A binder for this PRC-barrel domain-containing protein from Gammaproteobacteria has to cover a chemically mixed surface. The site consists mostly of β-strands, on which nonpolar side chains lie among charged ones, most of them acidic. Covering nonpolar groups is generally favorable, but taking water away from a neighboring charge is costly unless the binder offers it a partner.

Target sequence: MYTLTHDGDKVGTTKLERGDPTIHAVSGLFDNVGGAKALAGWIKSIGGEEDNGVVFIVLNDAFTLVDHAGNTIKFAEGNLIAVPGEDEAFLDITGLSAEDYHTYFAKHVSAMSDDS

Starting design, a 76-residue minibinder: SMTPEEKEAEAVKKMIGIYKEFKKTDPEDLDLKKLQEDKKEVEEFLKHVPKSSPNYKLMERLIDELNFEIEELKKQ

Here is the predicted structure of the unmutated complex.
Amino acid sequence: MYTLTHDGDKVGTTKLERGDPTIHAVSGLFDNVGGAKALAGWIKSIGGEEDNGVVFIVLNDAFTLVDHAGNTIKFAEGNLIAVPGEDEAFLDITGLSAEDYHTYFAKHVSAMSDDS
Amino acid sequence: SMTPEEKEAEAVKKMIGIYKEFKKTDPEDLDLKKLQEDKKEVEEFLKHVPKSSPNYKLMERLIDELNFEIEELKKQ
């Protein structure tokens, strides 16, 4: 379970349950107080965009991704996404270091790796 | 007949439905044929979304995630 903060305030949580190891990317369902409609309104209030019912913000330096022990996980790019019409939200993170990817998300990499 | 804008909106709506279902499906319930069909559908939807749209990048990431799970299932 990972926590996203903005200016030190908890925004919500995610498991980051899916990924693409080839680009050190992870993503997951995002859970927040008030659900996707509340999140969409908040994202717009801090400069996010809306396109065809999908509300996005690119994560800037005010956002921090934190593991369950309070450690910061660094990344190159992230997007917080709310879809109020579907009552869903998502977090998308790319550009983790190889070390952090192996530390936190090893389960996304095939343990058998014999298909290389 | 649908306008380009209507096709784009429908494509985004369909893609979000696939993404939601995929994220909520338990790993043991993932079906190779279903994932392959979903991938093909998202690839068709992508044709209606401008590359400048934030939704284009989201659809590309969905395709990458589907490809990863498809390849994992093929190893079984």

Every binding outcome here is a prediction from a modeled interface, so neither structures nor outcomes are measured. Each round makes one mutation in the reference, the best design so far, which is initially the starting design.

## Round 1: Glu8Leu

Our model estimates that Glu8Leu leaves binding about the same. In the binder's first helix, Glu8 hydrogen-bonds to target Asn52 but lies near the like charge of target Asp51. Leucine still touches Asn52 and removes both the bond and the repulsion, effects that may cancel. Binder Asn55 also gains a hydrogen bond to Asp51. The reference keeps Glu8.

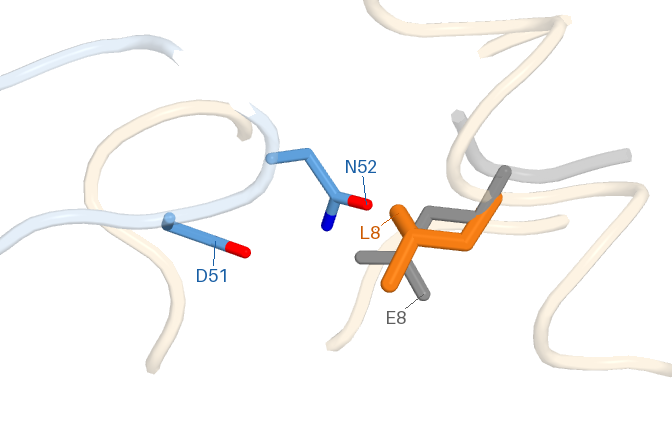
Glu8Leu beside target Asp51 and Asn52, with the old side chain in gray, the new one in orange and target residues in blue. In every panel, a dashed line is a polar contact in that particular model; the text goes by what most predictions agree on, which may be fewer bonds.

## Round 2: Glu8Tyr

For Glu8Tyr, the predicted direction of binding is roughly level. Tyrosine lies against target Asp51 and Asn52, and hydrogen-bonds to the former instead of the latter. Binder Asn55 and Leu58 lose contact with target Phe56, which may offset any local benefit. The mutation is not kept.

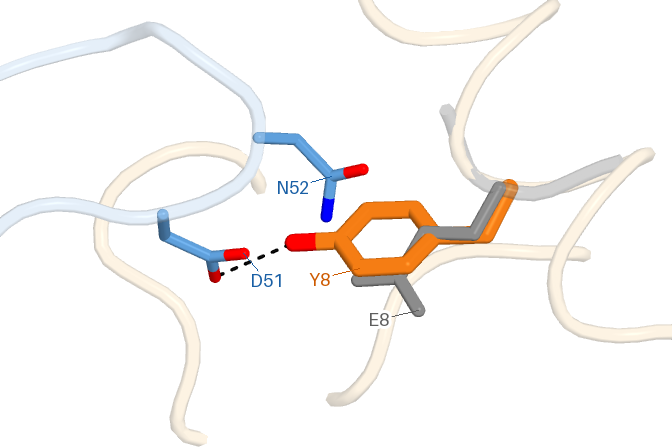
Glu8Tyr with target Asp51 and Asn52.

## Round 3: Pro54Phe

If you make Pro54Phe, predicted binding goes up sharply. Pro54, in the binder's third helix, rests on target Asp51 and Phe56. Phenylalanine keeps the Phe56 contact and extends to target Val54, Asn79 and Ile81. Covering this largely nonpolar patch with a broad ring probably explains the gain, even though binder Asn55 and Leu58 come away from Phe56. A hydrogen bond to Asp51 also passes from binder Ser53 to Asn55. This variant becomes the reference.

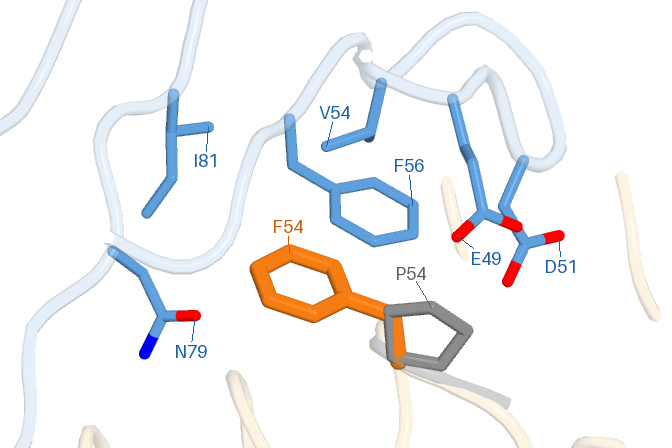
Pro54Phe with target Asp51, Val54, Phe56, Asn79 and Ile81.

## Round 4: Phe54Leu

After Phe54Leu, predicted affinity is greatly reduced. Leucine touches target Phe56 but no longer reaches target Val54, Asn79 or Ile81. Both side chains are hydrophobic, so the comparison suggests that the ring's size and flat shape matter as well. Phe54 stays.

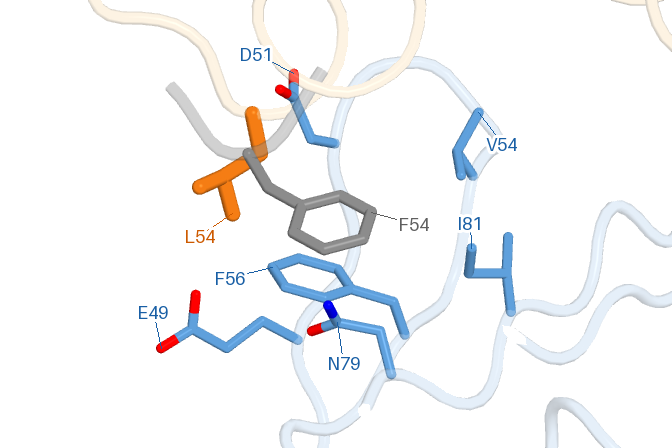
Phe54Leu with target Val54, Phe56, Asn79 and Ile81.

## Round 5: Glu8Lys

The Glu8Lys variant is expected to be less able to bind the target. Lysine removes the repulsion with target Asp51 but forms no salt bridge to it, and touches target Asn52 without the former hydrogen bond. Leucine and tyrosine give up that bond harmlessly in the starting design, so the contacts do not readily explain this decline. The reference is unchanged.

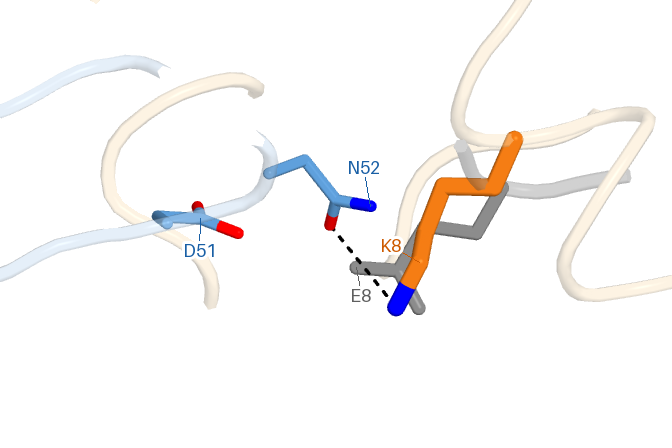
Glu8Lys with target Asp51 and Asn52.

## Round 6: Asn55Arg

Under Asn55Arg, modeled affinity moves steeply downward. In the binder's third helix, Asn55 hydrogen-bonds to both the backbone and side chain of target Asp51 and touches target Val54. Arginine makes a salt bridge with Asp51, bonds to it through its own backbone and reaches target Asn52. However, the original bonds and the Val54 contact disappear, and binder Glu8 loses its hold on Asn52. The new charge pair apparently cannot replace the close fit of a small amide, and Asn55 is retained.

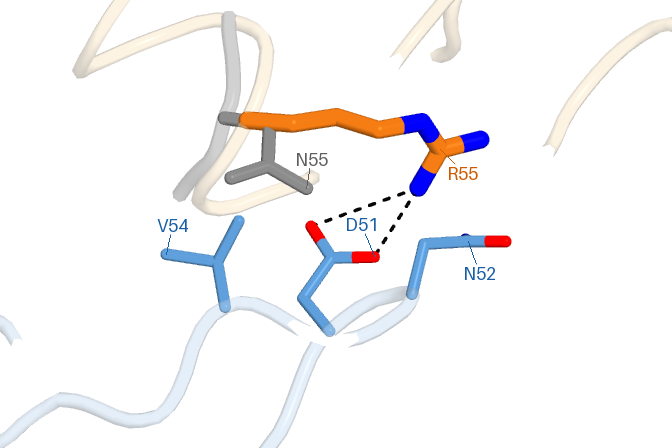
Asn55Arg with target Asp51, Asn52 and Val54.

## Round 7: Glu72Asp

Our model estimates that Glu72Asp makes little difference to binding. Late in the binder's third helix, Glu72 leans on target Ala111, which the shorter aspartate only grazes. This peripheral contact seems to contribute little. The reference keeps Glu72.

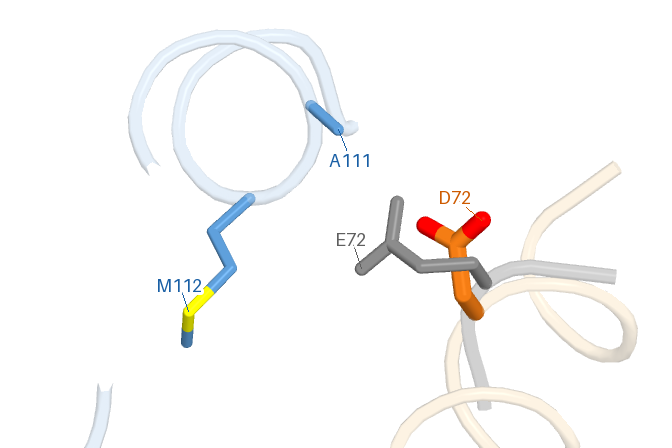
Glu72Asp with target Ala111 and Met112.

## Round 8: Arg61Tyr

For Arg61Tyr, the predicted direction of binding is downward. Arg61 extends from the binder's third helix to form a salt bridge with target Asp92 and lie against target Thr94. Tyrosine makes only glancing contact with these and with target Glu77 and Asn79. Among several shifts elsewhere, binder Tyr19 gains a hydrogen bond to Asp92, but that is probably a poor substitute for a positive charge in this acidic region. Arg61 stays.

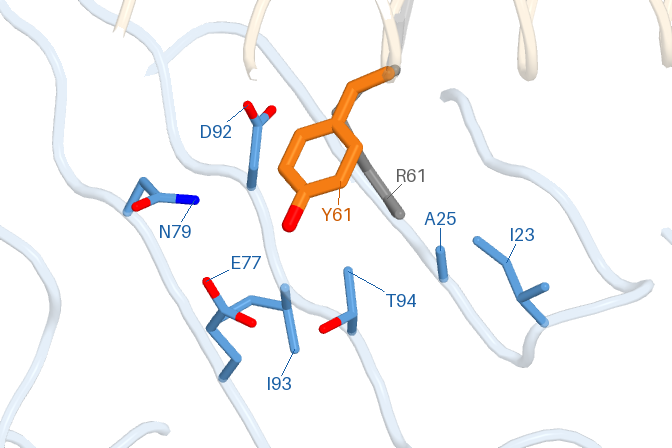
Arg61Tyr with target Glu77, Asn79, Asp92 and Thr94.

## Round 9: Phe54Val

If you make Phe54Val, predicted binding goes down a long way. Valine touches target Asp51 and Phe56, as the original proline does, and gives up target Val54, Asn79 and Ile81. Like leucine, it appears too small to span the patch. The mutation is discarded.

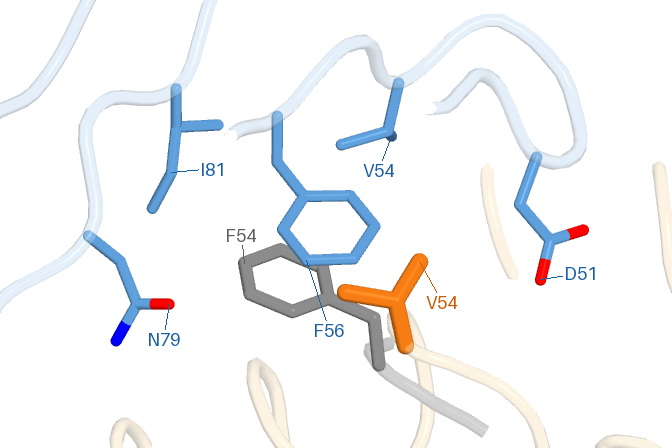
Phe54Val with target Asp51, Val54, Phe56, Asn79 and Ile81.

## Round 10: Asn55Tyr

After Asn55Tyr, computed affinity is reduced. Tyrosine preserves the packing against target Asp51 and Val54 and the bond to the Asp51 backbone, but loses the bond to its side chain. Binder Glu8 again parts from target Asn52. Both large replacements thus seem to disturb this polar cluster, and tyrosine may cost less than arginine because it keeps more of asparagine's contacts. The reference retains Asn55.

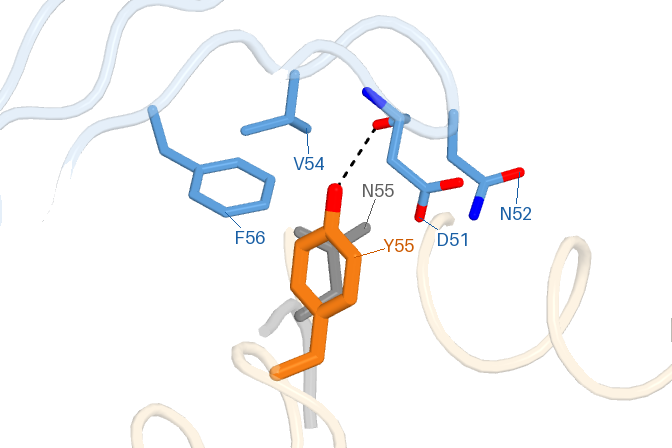
Asn55Tyr with target Asp51, Asn52, Val54 and Phe56.

## Round 11: Tyr19Leu

The Tyr19Leu variant is predicted to be better able to bind the target. Either residue, projecting from the binder's first helix, sits against target Phe90. The only other change is that binder Asn55 stops packing against target Asp51, so the contacts leave the gain unexplained. Leucine may fit more easily, or avoid burying an unpaired hydroxyl. Leu19 joins Phe54 in the reference.

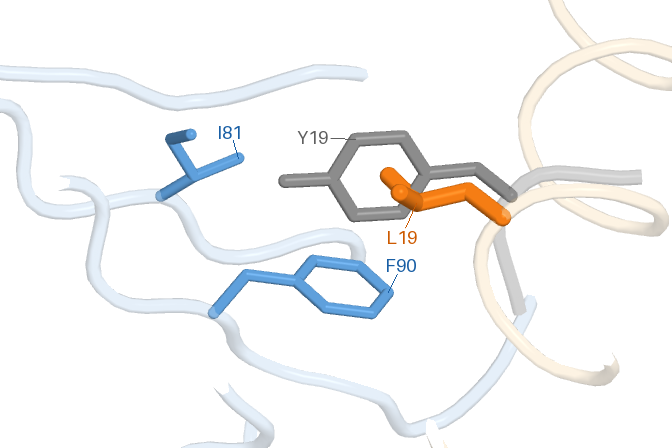
Tyr19Leu with target Ile81 and Phe90.

## Round 12: Asp64Gly

Under Asp64Gly, predicted affinity moves upward. Asp64, in the binder's third helix, holds a negative charge close to target Asp20. Glycine removes that charge and hardly meets Asp20, while neighboring binder Glu65 settles against target Arg18 and Gly19. Relief of repulsion and closer packing may both contribute, even though glycine generally makes a helix less stable. Gly64 is carried forward.

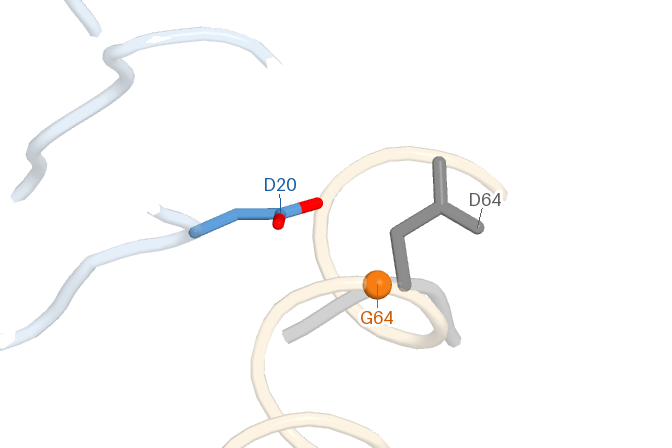
Asp64Gly with target Asp20.

## Round 13: Phe54Asp

Our model estimates that Phe54Asp greatly diminishes binding. Aspartate still touches target Phe56 and makes a backbone hydrogen bond to target Asp51, but it abandons the rest of the patch and brings a negative charge near target Glu49 and Asp51. Contacts also shift along the first helix, where binder Val12, Ile16 and Leu19 lose target Asn52, Val54 and Phe90, respectively. Repulsion probably adds to the packing loss seen with leucine and valine. Phe54 remains.

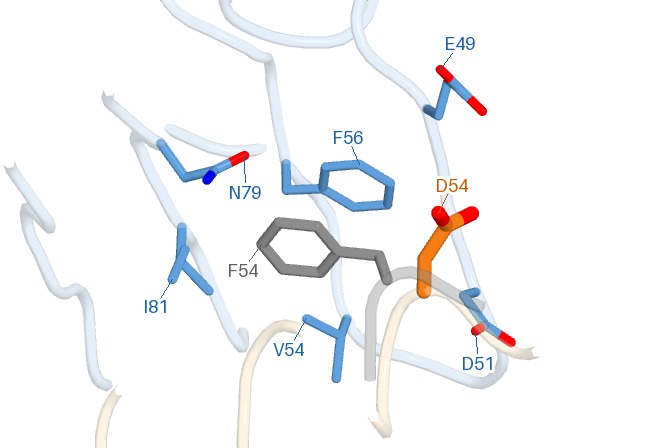
Phe54Asp with target Glu49, Asp51, Val54, Phe56, Asn79 and Ile81.

## Round 14: Leu30Phe

For Leu30Phe, predicted binding shows no clear movement in either direction. Leu30, in a binder loop, only brushes target Arg18. Phenylalanine lies against it, and binder Lys23 gains a backbone hydrogen bond to the same arginine. The added contacts bring no evident benefit, perhaps because binder Phe22 and Thr25 already engage Arg18. The reference keeps Leu30.

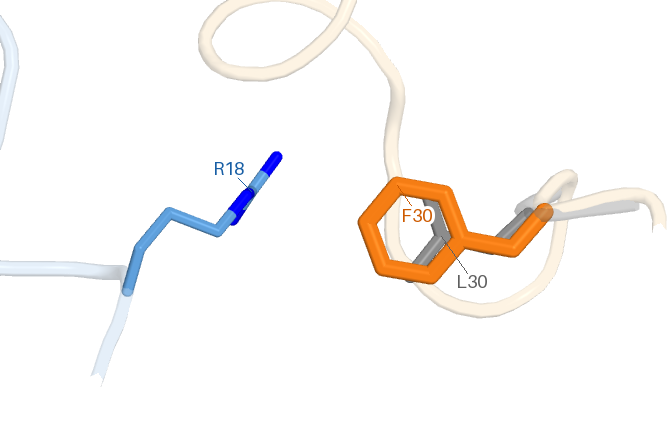
Leu30Phe with target Arg18.

## Round 15: Glu65Leu

If you make Glu65Leu, modeled binding goes down. In the binder's third helix, Glu65 contacts target Arg18 and Gly19 and hydrogen-bonds to target Ser27, although it sits near acidic target Asp92. Leucine keeps the packing and removes the repulsion, but cannot make the hydrogen bond, and binder Arg61 loses its salt bridge to Asp92. These polar losses probably outweigh the relief. Glu65 stays.

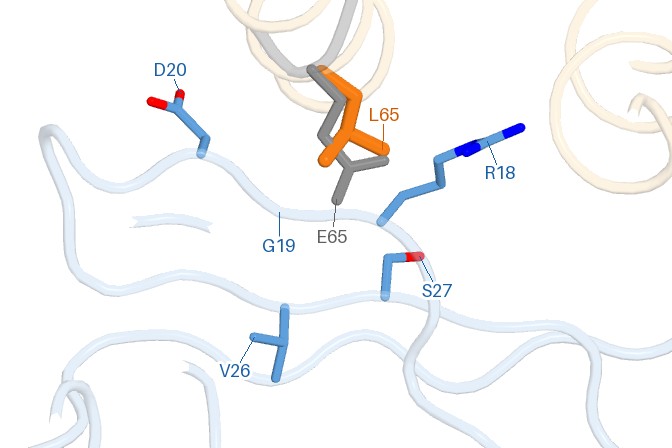
Glu65Leu with target Arg18, Gly19 and Ser27.

## Round 16: Glu65Asp

After Glu65Asp, predicted affinity is reduced. Aspartate keeps the bond to target Ser27 and the contact with target Gly19, but loses target Arg18, and its charge now lies near target Asp20 instead of Asp92. Together with the leucine result, this suggests that the position needs both reach and a polar tip. The reference is unchanged.

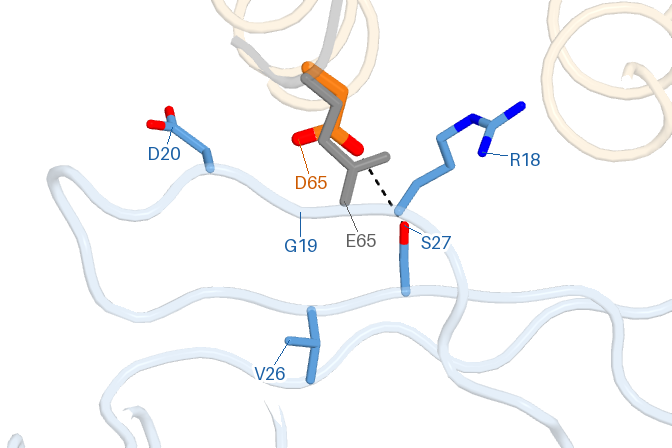
Glu65Asp with target Arg18, Gly19, Asp20 and Ser27.

## Round 17: Lys23Leu

The Lys23Leu variant is expected to bind about as well as the reference. Lys23, in the binder's first helix, hydrogen-bonds to target Ser27 and lies along target Arg18, Gly28, Leu29 and Phe90. Leucine keeps all but Ser27, and binder Leu58 gains contact with target Ile81. Much of lysine's contribution may therefore come from its hydrocarbon chain. The mutation is not adopted.

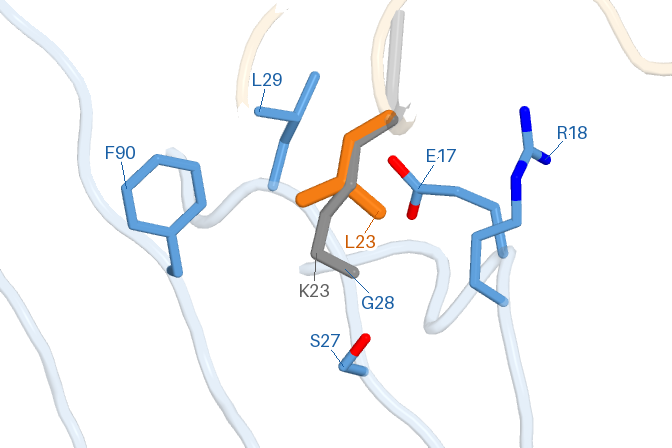
Lys23Leu with target Arg18, Ser27, Gly28, Leu29 and Phe90.

## What the target wants from a binder

The best design combines Pro54Phe, Tyr19Leu and Asp64Gly. It is predicted to bind far better than the starting design, and its interface is modeled with confidence.

Final sequence: SMTPEEKEAEAVKKMIGILKEFKKTDPEDLDLKKLQEDKKEVEEFLKHVPKSSFNYKLMERLIGELNFEIEELKKQ

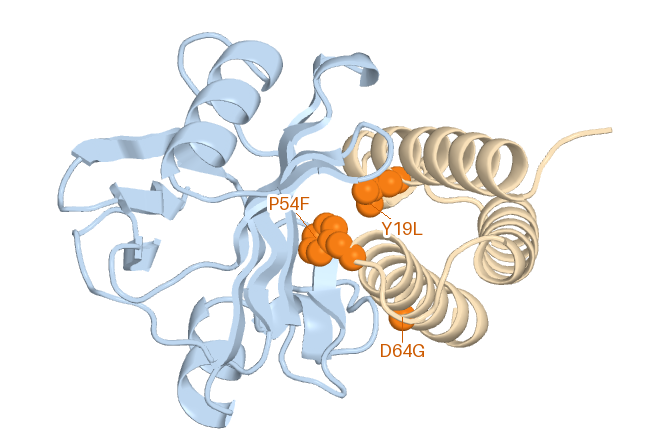
The final complex, with the target in pale blue, the binder in pale orange and the side chains that differ from the start as orange spheres.

Above all, the predictions favor a broad aromatic side chain at binder position 54, spanning target Val54, Phe56, Asn79 and Ile81. Proline, leucine, valine and aspartate all fare far worse than phenylalanine. Size is not rewarded everywhere, since leucine is preferred to tyrosine at binder position 19, against target Phe90.

At the polar positions, the predictions favor a precise fit: a compact amide at binder position 55 for target Asp51, arginine at 61 for target Asp92, and the full length of glutamate at 65 for target Arg18 and Ser27. Binder Lys20 and Lys24 also form salt bridges with target Glu88, as binder Lys57 does with target Glu77, though no mutation tests them. Binder positions 23, 30 and 72 tolerate the replacements tried, and position 8 accepts leucine or tyrosine.

The predictions argue against bulky residues at binder position 55 and against aspartate at 64, where glycine does better beside target Asp20. They also caution against adding positive charge simply because the site is acidic, since lysine at binder position 8 and arginine at 55 both lower predicted binding.